# A nanobody against a Roizmanbacteria stress responsive alpha-beta barrel domain protein

Target sequence: MARWRSGNADVCKTSTAGVRFPHAPPSMIVHLALYKWKKTANKEEVNRIVKKIKLLKNRIEGIKDIKAGENFSKYNLGYSHAFVVFAEDKKSLEKYKNNKTHKEIAIKIERIEEESLGFDFED

Starting nanobody sequence: QVQLVESGGGVVQTGDSLMLSCTVSGHIDDIKVLGWFRQTPRKQREFVAAILTLSGREIYGNSVKGRFTVSRDNAKNMVYLRMNSLKPEDTAVYFCAVNEGSPSLARLPEMYDYWGQGTQVTVSS

In silico complex, binder last:
Amino acid sequence: MARWRSGNADVCKTSTAGVRFPHAPPSMIVHLALYKWKKTANKEEVNRIVKKIKLLKNRIEGIKDIKAGENFSKYNLGYSHAFVVFAEDKKSLEKYKNNKTHKEIAIKIERIEEESLGFDFED
Amino acid sequence: QVQLVESGGGVVQTGDSLMLSCTVSGHIDDIKVLGWFRQTPRKQREFVAAILTLSGREIYGNSVKGRFTVSRDNAKNMVYLRMNSLKPEDTAVYFCAVNEGSPSLARLPEMYDYWGQGTQVTVSS
Repeated sequence: MARWRSGNADVCKTSTAGVRFPHAPPSMIVHLALYKWKKTANKEEVNRIVKKIKLLKNRIEGIKDIKAGENFSKYNLGYSHAFVVFAEDKKSLEKYKNNKTHKEIAIKIERIEEESLGFDFED
Repeated sequence: QVQLVESGGGVVQTGDSLMLSCTVSGHIDDIKVLGWFRQTPRKQREFVAAILTLSGREIYGNSVKGRFTVSRDNAKNMVYLRMNSLKPEDTAVYFCAVNEGSPSLARLPEMYDYWGQGTQVTVSS
């Protein structure tokens, strides 16, 4: 049976038996990156980058999920791929960005990207 | 809390070469892009060149591609701009700059967090 607690952990100390407040949803950091590749970029290399980035969700504490894929929208301005990282907090996002494997992948991305756009927000 | 000091400017003749240097000091661990810009009176700063610190990728403005080379010396925390085949239209104050945020928009001066004081380059006919 699911149980509600107060949205503030300290409220649980008040002895308000029979009245429960919903927990505030945990905040989440959403890290979005959109990419347009150089015309000379190798499609197989891009596919390997996508696969490797997605596997990092299992290797970095505080990363909830990583989604990535090819853009199928008609109105895309040449941006063919997106990566979305869901992190528990800003510290977890920094661990992701500083991860050794991530840095190795980022070097490959920097060499083949034509343009990119980053967008970070809290949800 | 990054300090930038340019040097190497001067007066040269059309066709000459010149090398600008930029000493980068202070809190350097977060630097993503080392850029060069130039400005003439009454004009906005023009992107010249940049180097990305993670990959070493070099980016050039169209007006200087093939003539200018950006490079860095990590051990000395120096960034260089070698300018070959100089033209009178290259006359400007040259600035080095640091972007700590993201390499995505390295051509845009508003993405740069710290700037040097500038060094004058004058190319005579």

The site on this Candidatus Roizmanbacteria protein comprised a helical face (Lys103, Ala106, Ile107, Glu110, Arg111), the loop residue Glu113 and a strand from Glu115 to Gly118. The binder's CDR2 met the helix, and its CDR3 reached the strand. Numbering runs sequentially along each chain and follows no antibody scheme.

All structures and binding outcomes here were computed, and none was measured. Each trial applied script-chosen replacements to the parent sequence, the best binder up to that point, and was compared with it.

## CDR2 and the target helix

Trial 1 made Ser55Gln + Ser104Leu. Binder Ser55 had rested against target Ile107 and Glu110, hydrogen bonding to Glu110 and, through backbone, to Glu110 and Arg111. Binder Ser104 had hydrogen bonded to target Ser116. The pair greatly weakened predicted affinity. No reliable pose emerged, perhaps because glutamine crowded the helix while leucine removed a hydrogen-bonding group.

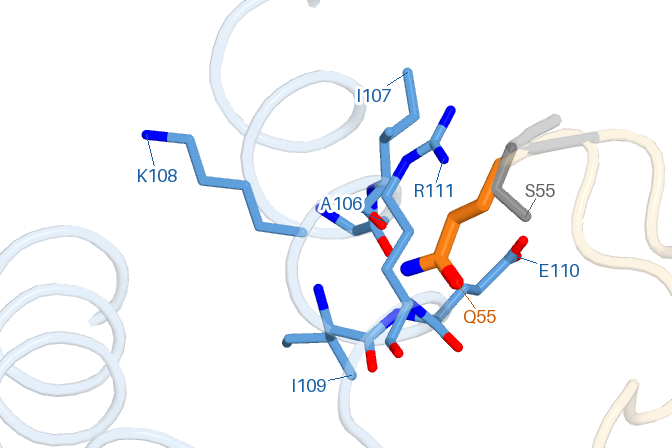
Ser55Gln overlaid on the parent pose near target Ile107, Glu110 and Arg111, with the old side chain gray, the new one orange and target residues blue. Throughout, dashed lines are the polar contacts of just the one model drawn; the text follows the consensus of the predictions, so the two can differ.

Trial 2 made Arg57Trp. Binder Arg57 had hydrogen bonded to the backbone of target Glu110 and Glu113, while lying near the like-charged target Lys38. The predicted binding verdict was much worse. The binder could not be placed with confidence, and the rigid indole may have been too bulky for the end of the helix.

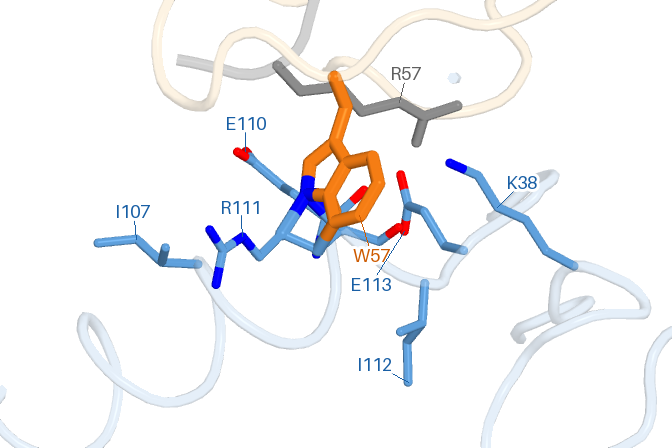
Arg57Trp with target Lys38, Glu110, Arg111 and Glu113.

Trial 3 made Leu52Tyr + Leu54Tyr. Both binder leucines had touched target Glu110, and Leu54 also lay against target Ala106 and Ile107. When the tyrosines were introduced, modelled binding was weakened. The pose became uncertain, suggesting that at least one ring fitted the helical face poorly.

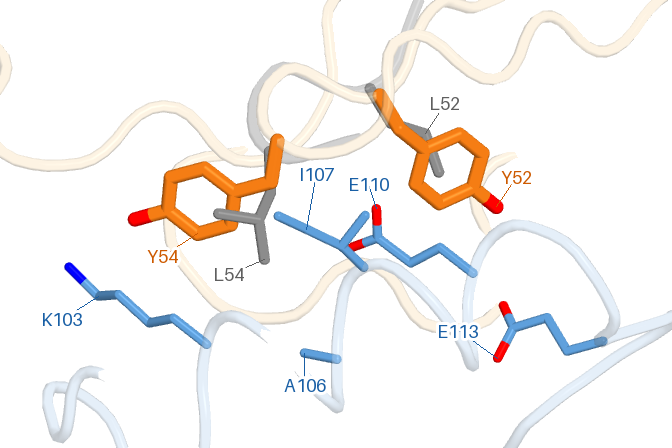
Leu52Tyr + Leu54Tyr with target Ala106, Ile107 and Glu110.

Trial 4 made Ser55His, at the binder serine nestled against target Ile107 and Glu110. This lowered predicted affinity and left no dependable pose. Histidine can hydrogen bond, but its ring probably needed more room than the helix allowed.

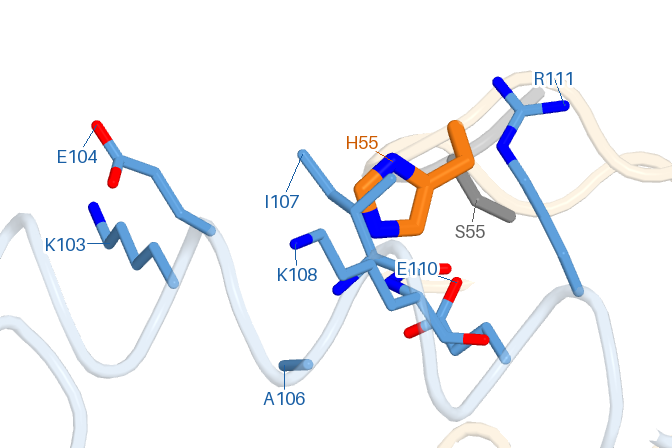
Ser55His overlaid on the parent pose near target Ile107, Glu110 and Arg111.

Trial 5 made Ser55Gln alone, replacing the hydroxyl beside target Glu110 with a longer amide. The computed verdict was worse binding, again without a settled pose. The loss was smaller than in trial 1, which suggested that Ser104Leu had added to the damage there.

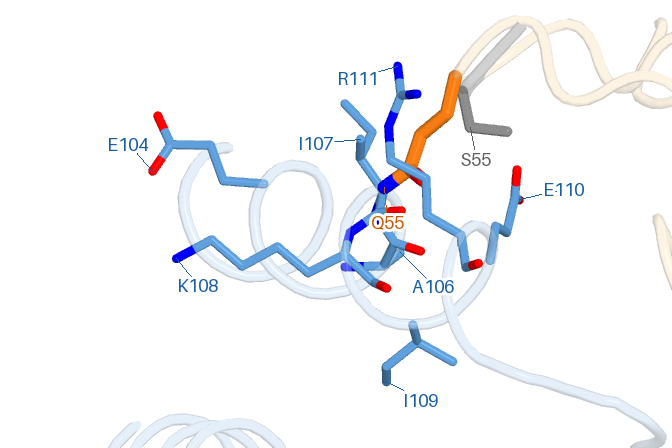
Ser55Gln overlaid on the parent pose beside target Ala106, Ile107 and Glu110.

Trial 6 made Leu52Ile + Leu54Ile, at the binder leucines covering target Ala106, Ile107 and Glu110. With these in the parent sequence, predicted binding was weakened, and no trustworthy pose was found. Isoleucine matches leucine in size but branches nearer the backbone, so shape probably mattered at one or both positions.

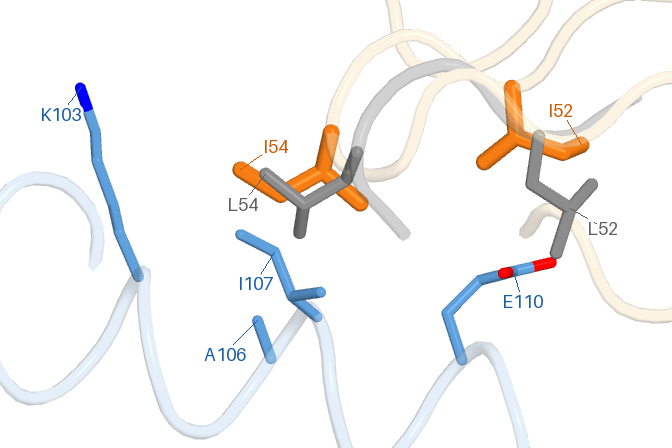
Leu52Ile + Leu54Ile with target Lys103, Ala106, Ile107 and Glu110.

Trial 7 made Ser55Tyr + Arg57Ala, replacing the binder residues that hydrogen bonded to target Glu110, Arg111 and Glu113. Predicted affinity fell sharply, and the placement was unreliable. Tyrosine likely crowded the helix and alanine could not supply arginine's hydrogen bonds, though their effects were not separated.

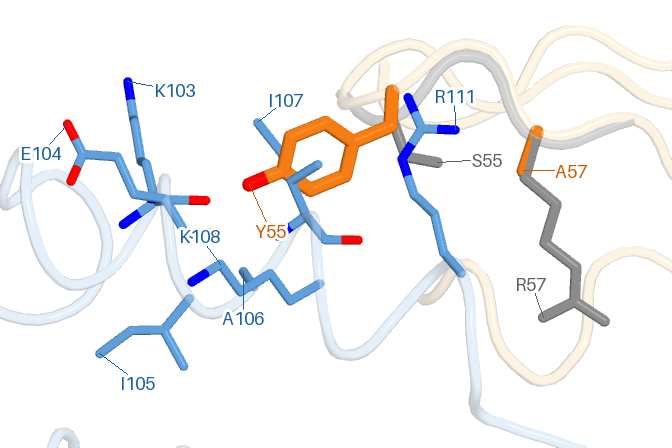
Ser55Tyr + Arg57Ala overlaid on the parent pose near target Ala106, Ile107 and Arg111.

Trial 8 made Leu52Lys, where the binder's leucine had leaned on target Glu110. The predicted verdict was improved binding, and the variant became the parent sequence. Lys52 kept that contact and added a salt bridge to target Glu113. Its flexible hydrocarbon stem probably stood in for leucine while its amine complemented the acidic patch.

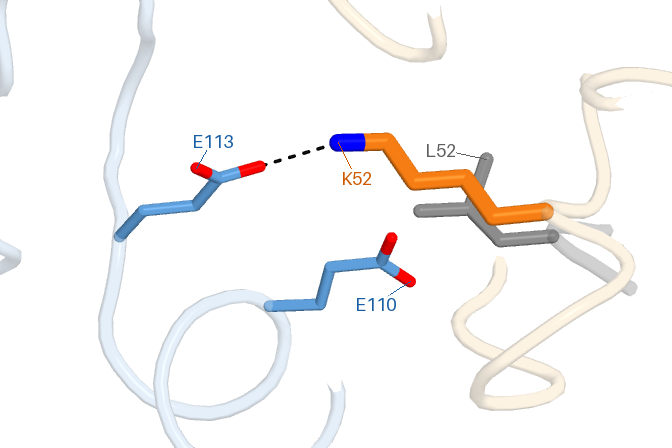
Leu52Lys with target Glu110 and Glu113.

## CDR2 and CDR3 across the helix and strand

Trial 9 made Ser55Ile + Ser104Ala, removing the binder hydroxyls that faced target Glu110 and Ser116. When both were introduced, modelled binding was greatly weakened, with no credible pose. Neither new side chain could hydrogen bond, and isoleucine may also have been too wide.

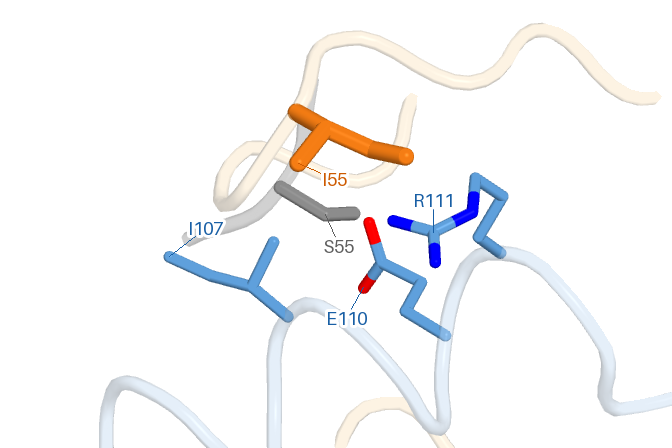
Ser55Ile with target Ile107, Glu110 and Arg111.

Trial 10 made Arg57Val + Ser102Asp + Ser104Asn + Leu105Arg. Binder Arg57 had bonded to the target backbone near Lys38, Ser102 had no steady partner, and Ser104 had bonded to target Ser116. Binder Leu105 had lain against target Glu115 and Leu117, with a backbone hydrogen bond to Glu115. The set improved predicted affinity and was carried forward.

Val57 settled against target Glu110 and Arg111, and Asn104 kept the hydrogen bond to Ser116 while fitting against it more closely. Asp102 only grazed target Gly118, Arg105 brushed Ser116 and Leu117, and binder Ser55 lost its backbone bond to Glu110. A compact, neutral residue near target Lys38 may have relieved repulsion without crowding, but no single replacement could be credited.

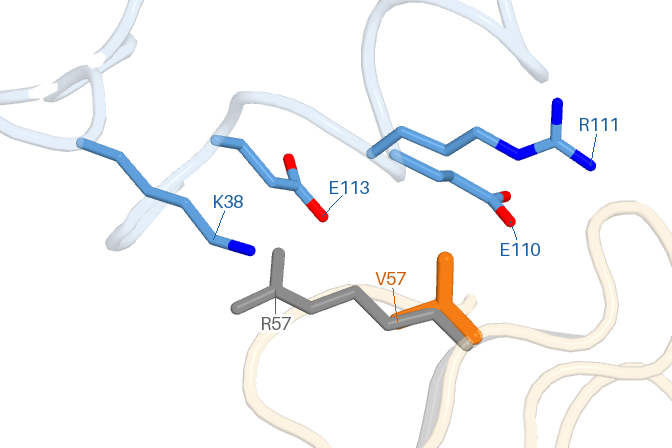
Arg57Val with target Lys38, Glu110, Arg111 and Glu113.

Trial 11 made Ser55Asn + Val57Lys. Binder Ser55 still touched target Ile107 and hydrogen bonded to Glu110, while Val57 met Glu110 and Arg111. The computed verdict was far worse binding, and the pose was unresolved. Even asparagine may have been too large at 55, and lysine may have revived the repulsion from target Lys38.

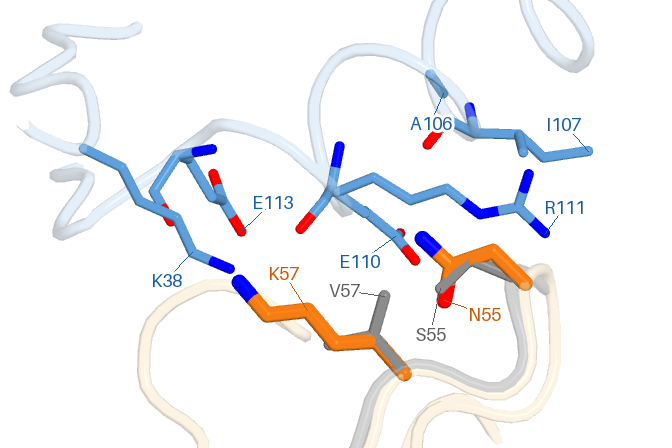
Ser55Asn + Val57Lys overlaid on the parent pose near target Lys38, Ile107, Glu110 and Arg111.

## The margins of the interface

Trial 12 made Pro103Ile, at a binder CDR3 proline that only skimmed target Glu110. Once it was introduced, predicted binding was weakened. Ile103 lightly touched target Ser116 and Gly118. Binder Leu54 regained contact with target Glu110, Ser55 recovered its backbone bond there, and Asp102 formed a salt bridge with target Lys97. These gains did not explain the decline; proline may have been holding the loop in shape.

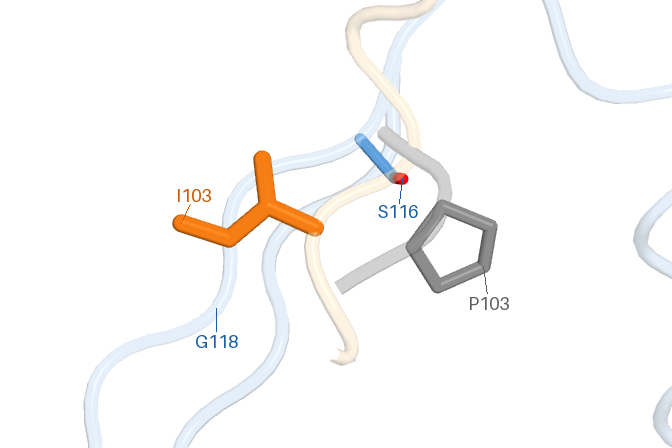
Pro103Ile with target Ser116 and Gly118, the parent binder overlaid on the new pose.

Trial 13 made Asp29Ser, at a binder CDR1 position with no steady target contact. This left predicted affinity about as it was, and the parent sequence was retained. Serine found no partner either, consistent with a position outside the interface.

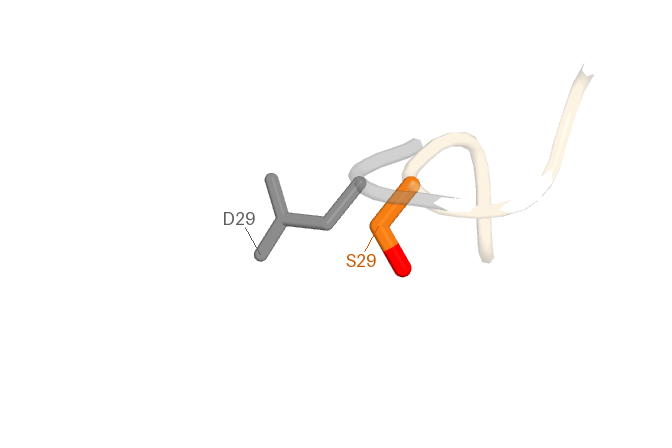
Asp29Ser, with no target residue close enough to be drawn.

Trial 14 made Gly56Asp + Ala106Pro, in the binder's CDR2 and CDR3 respectively, where neither residue had a lasting target contact. The modelled verdict was improved binding, and both were carried forward. The new residues also stayed clear of the target, although binder Leu54 regained contact with target Glu110. Direct contacts offered little explanation. Both replacements restrict backbone freedom, so either might have steadied its loop.

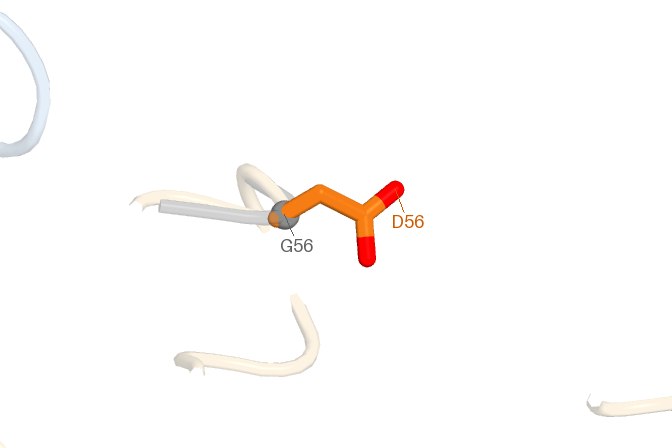
Gly56Asp, with no target residue near enough to appear.

## The strand and helix contacts and their surrounding loops

Trial 15 made Leu34Met + Glu100Val + Pro103Ile + Arg105Leu. Binder Leu34 and Glu100 had no steady partners, and Pro103 grazed target Glu110. In this parent, binder Arg105 lay against target Glu115 and Ser116 and formed a salt bridge with Glu115. When the set was introduced, predicted binding was weakened.

Leu105 rested on target Glu115 and Leu117, while the other new residues made no steady contact. Binder Asn104 gained a backbone-to-backbone hydrogen bond with target Ser116, but Leu54 lost its contact with target Lys103. Losing the salt bridge may have hurt, though Pro103Ile had already been unfavorable alone.

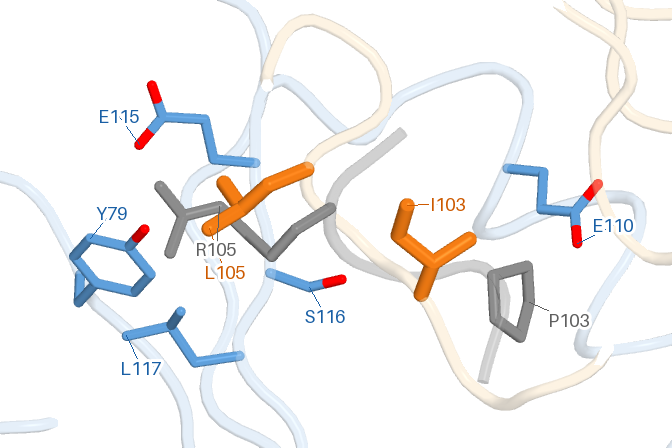
Arg105Leu + Pro103Ile with target Glu110, Glu115, Ser116 and Leu117.

Trial 16 made Leu54Asp + Ser55His. Binder Leu54 had spanned target Lys103, Ala106, Ile107 and Glu110, with Ser55 bonded to Glu110 beside it. The pair greatly reduced predicted affinity and gave no convincing pose. Histidine had already fared poorly alone, and aspartate probably compounded this by putting negative charge on a hydrophobic patch next to Glu110.

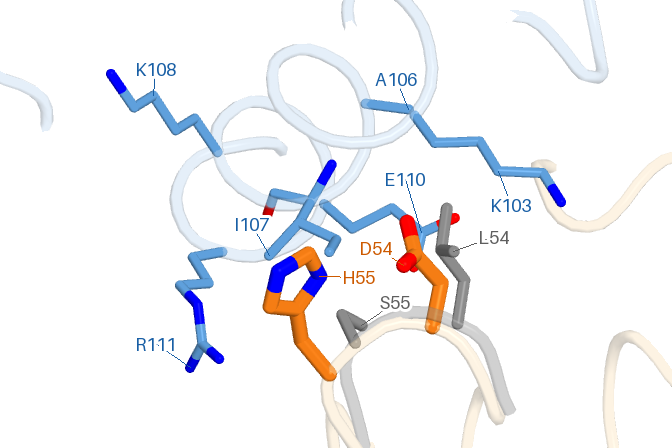
Leu54Asp + Ser55His overlaid on the parent pose near target Lys103, Ala106, Ile107 and Glu110.

Trial 17 made Ile28Thr + Pro103Ile. Binder Ile28 had no steady target contact, and Pro103 lightly touched target Glu110. The predicted verdict was worse binding. Thr28 remained uninvolved, and Ile103 brushed target Ser116, Leu117 and Gly118. Binder Asn104 again gained the backbone bond to Ser116, and Leu54 again lost target Lys103. As in the other trials that replaced this proline, a disturbed CDR3 was a plausible cause.

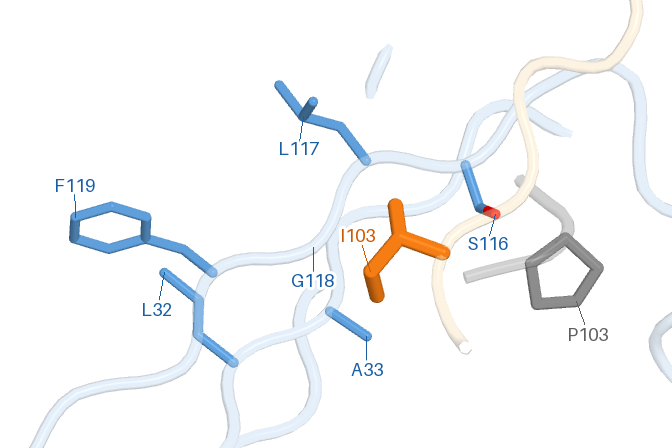
Pro103Ile with target Ser116, Leu117 and Gly118, the parent binder overlaid on the new pose.

## What the target wanted from a binder

The best design came from trial 14 and carried Leu52Lys + Gly56Asp + Arg57Val + Ser102Asp + Ser104Asn + Leu105Arg + Ala106Pro. It was predicted to bind far better than the starting nanobody, with moderate confidence in its interface.

Final sequence: QVQLVESGGGVVQTGDSLMLSCTVSGHIDDIKVLGWFRQTPRKQREFVAAIKTLSDVEIYGNSVKGRFTVSRDNAKNMVYLRMNSLKPEDTAVYFCAVNEGDPNRPRLPEMYDYWGQGTQVTVSS

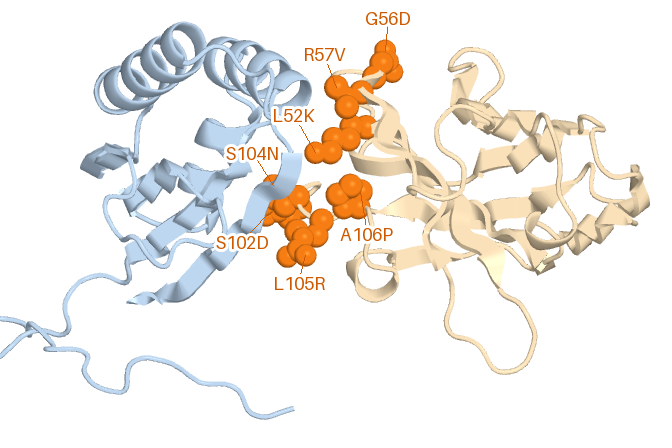
The whole final complex, with the target pale blue, the binder pale orange and side chains that differ from the start as orange spheres.

At the helix, the predictions favored a close-fitting CDR2 around target Glu110. Binder position 52 suited a flexible cation reaching target Glu113, position 54 a leucine across target Ala106 and Ile107, and position 55 a small hydrogen-bonding serine. At the strand, they favored polar CDR3 residues, with binder Asn104 bonding to target Ser116 and Arg105 pairing with target Glu115. The support for these last two, for compact Val57 and for the noncontacting Asp56 and Pro106 came only from combined replacements.

The predictions argued against enlarging binder Ser55, placing tryptophan at 57 or exchanging Pro103 for isoleucine. Less directly, they disfavored paired tyrosines or isoleucines at 52 and 54, an acid at 54, lysine at 57 and nonpolar side chains at 104.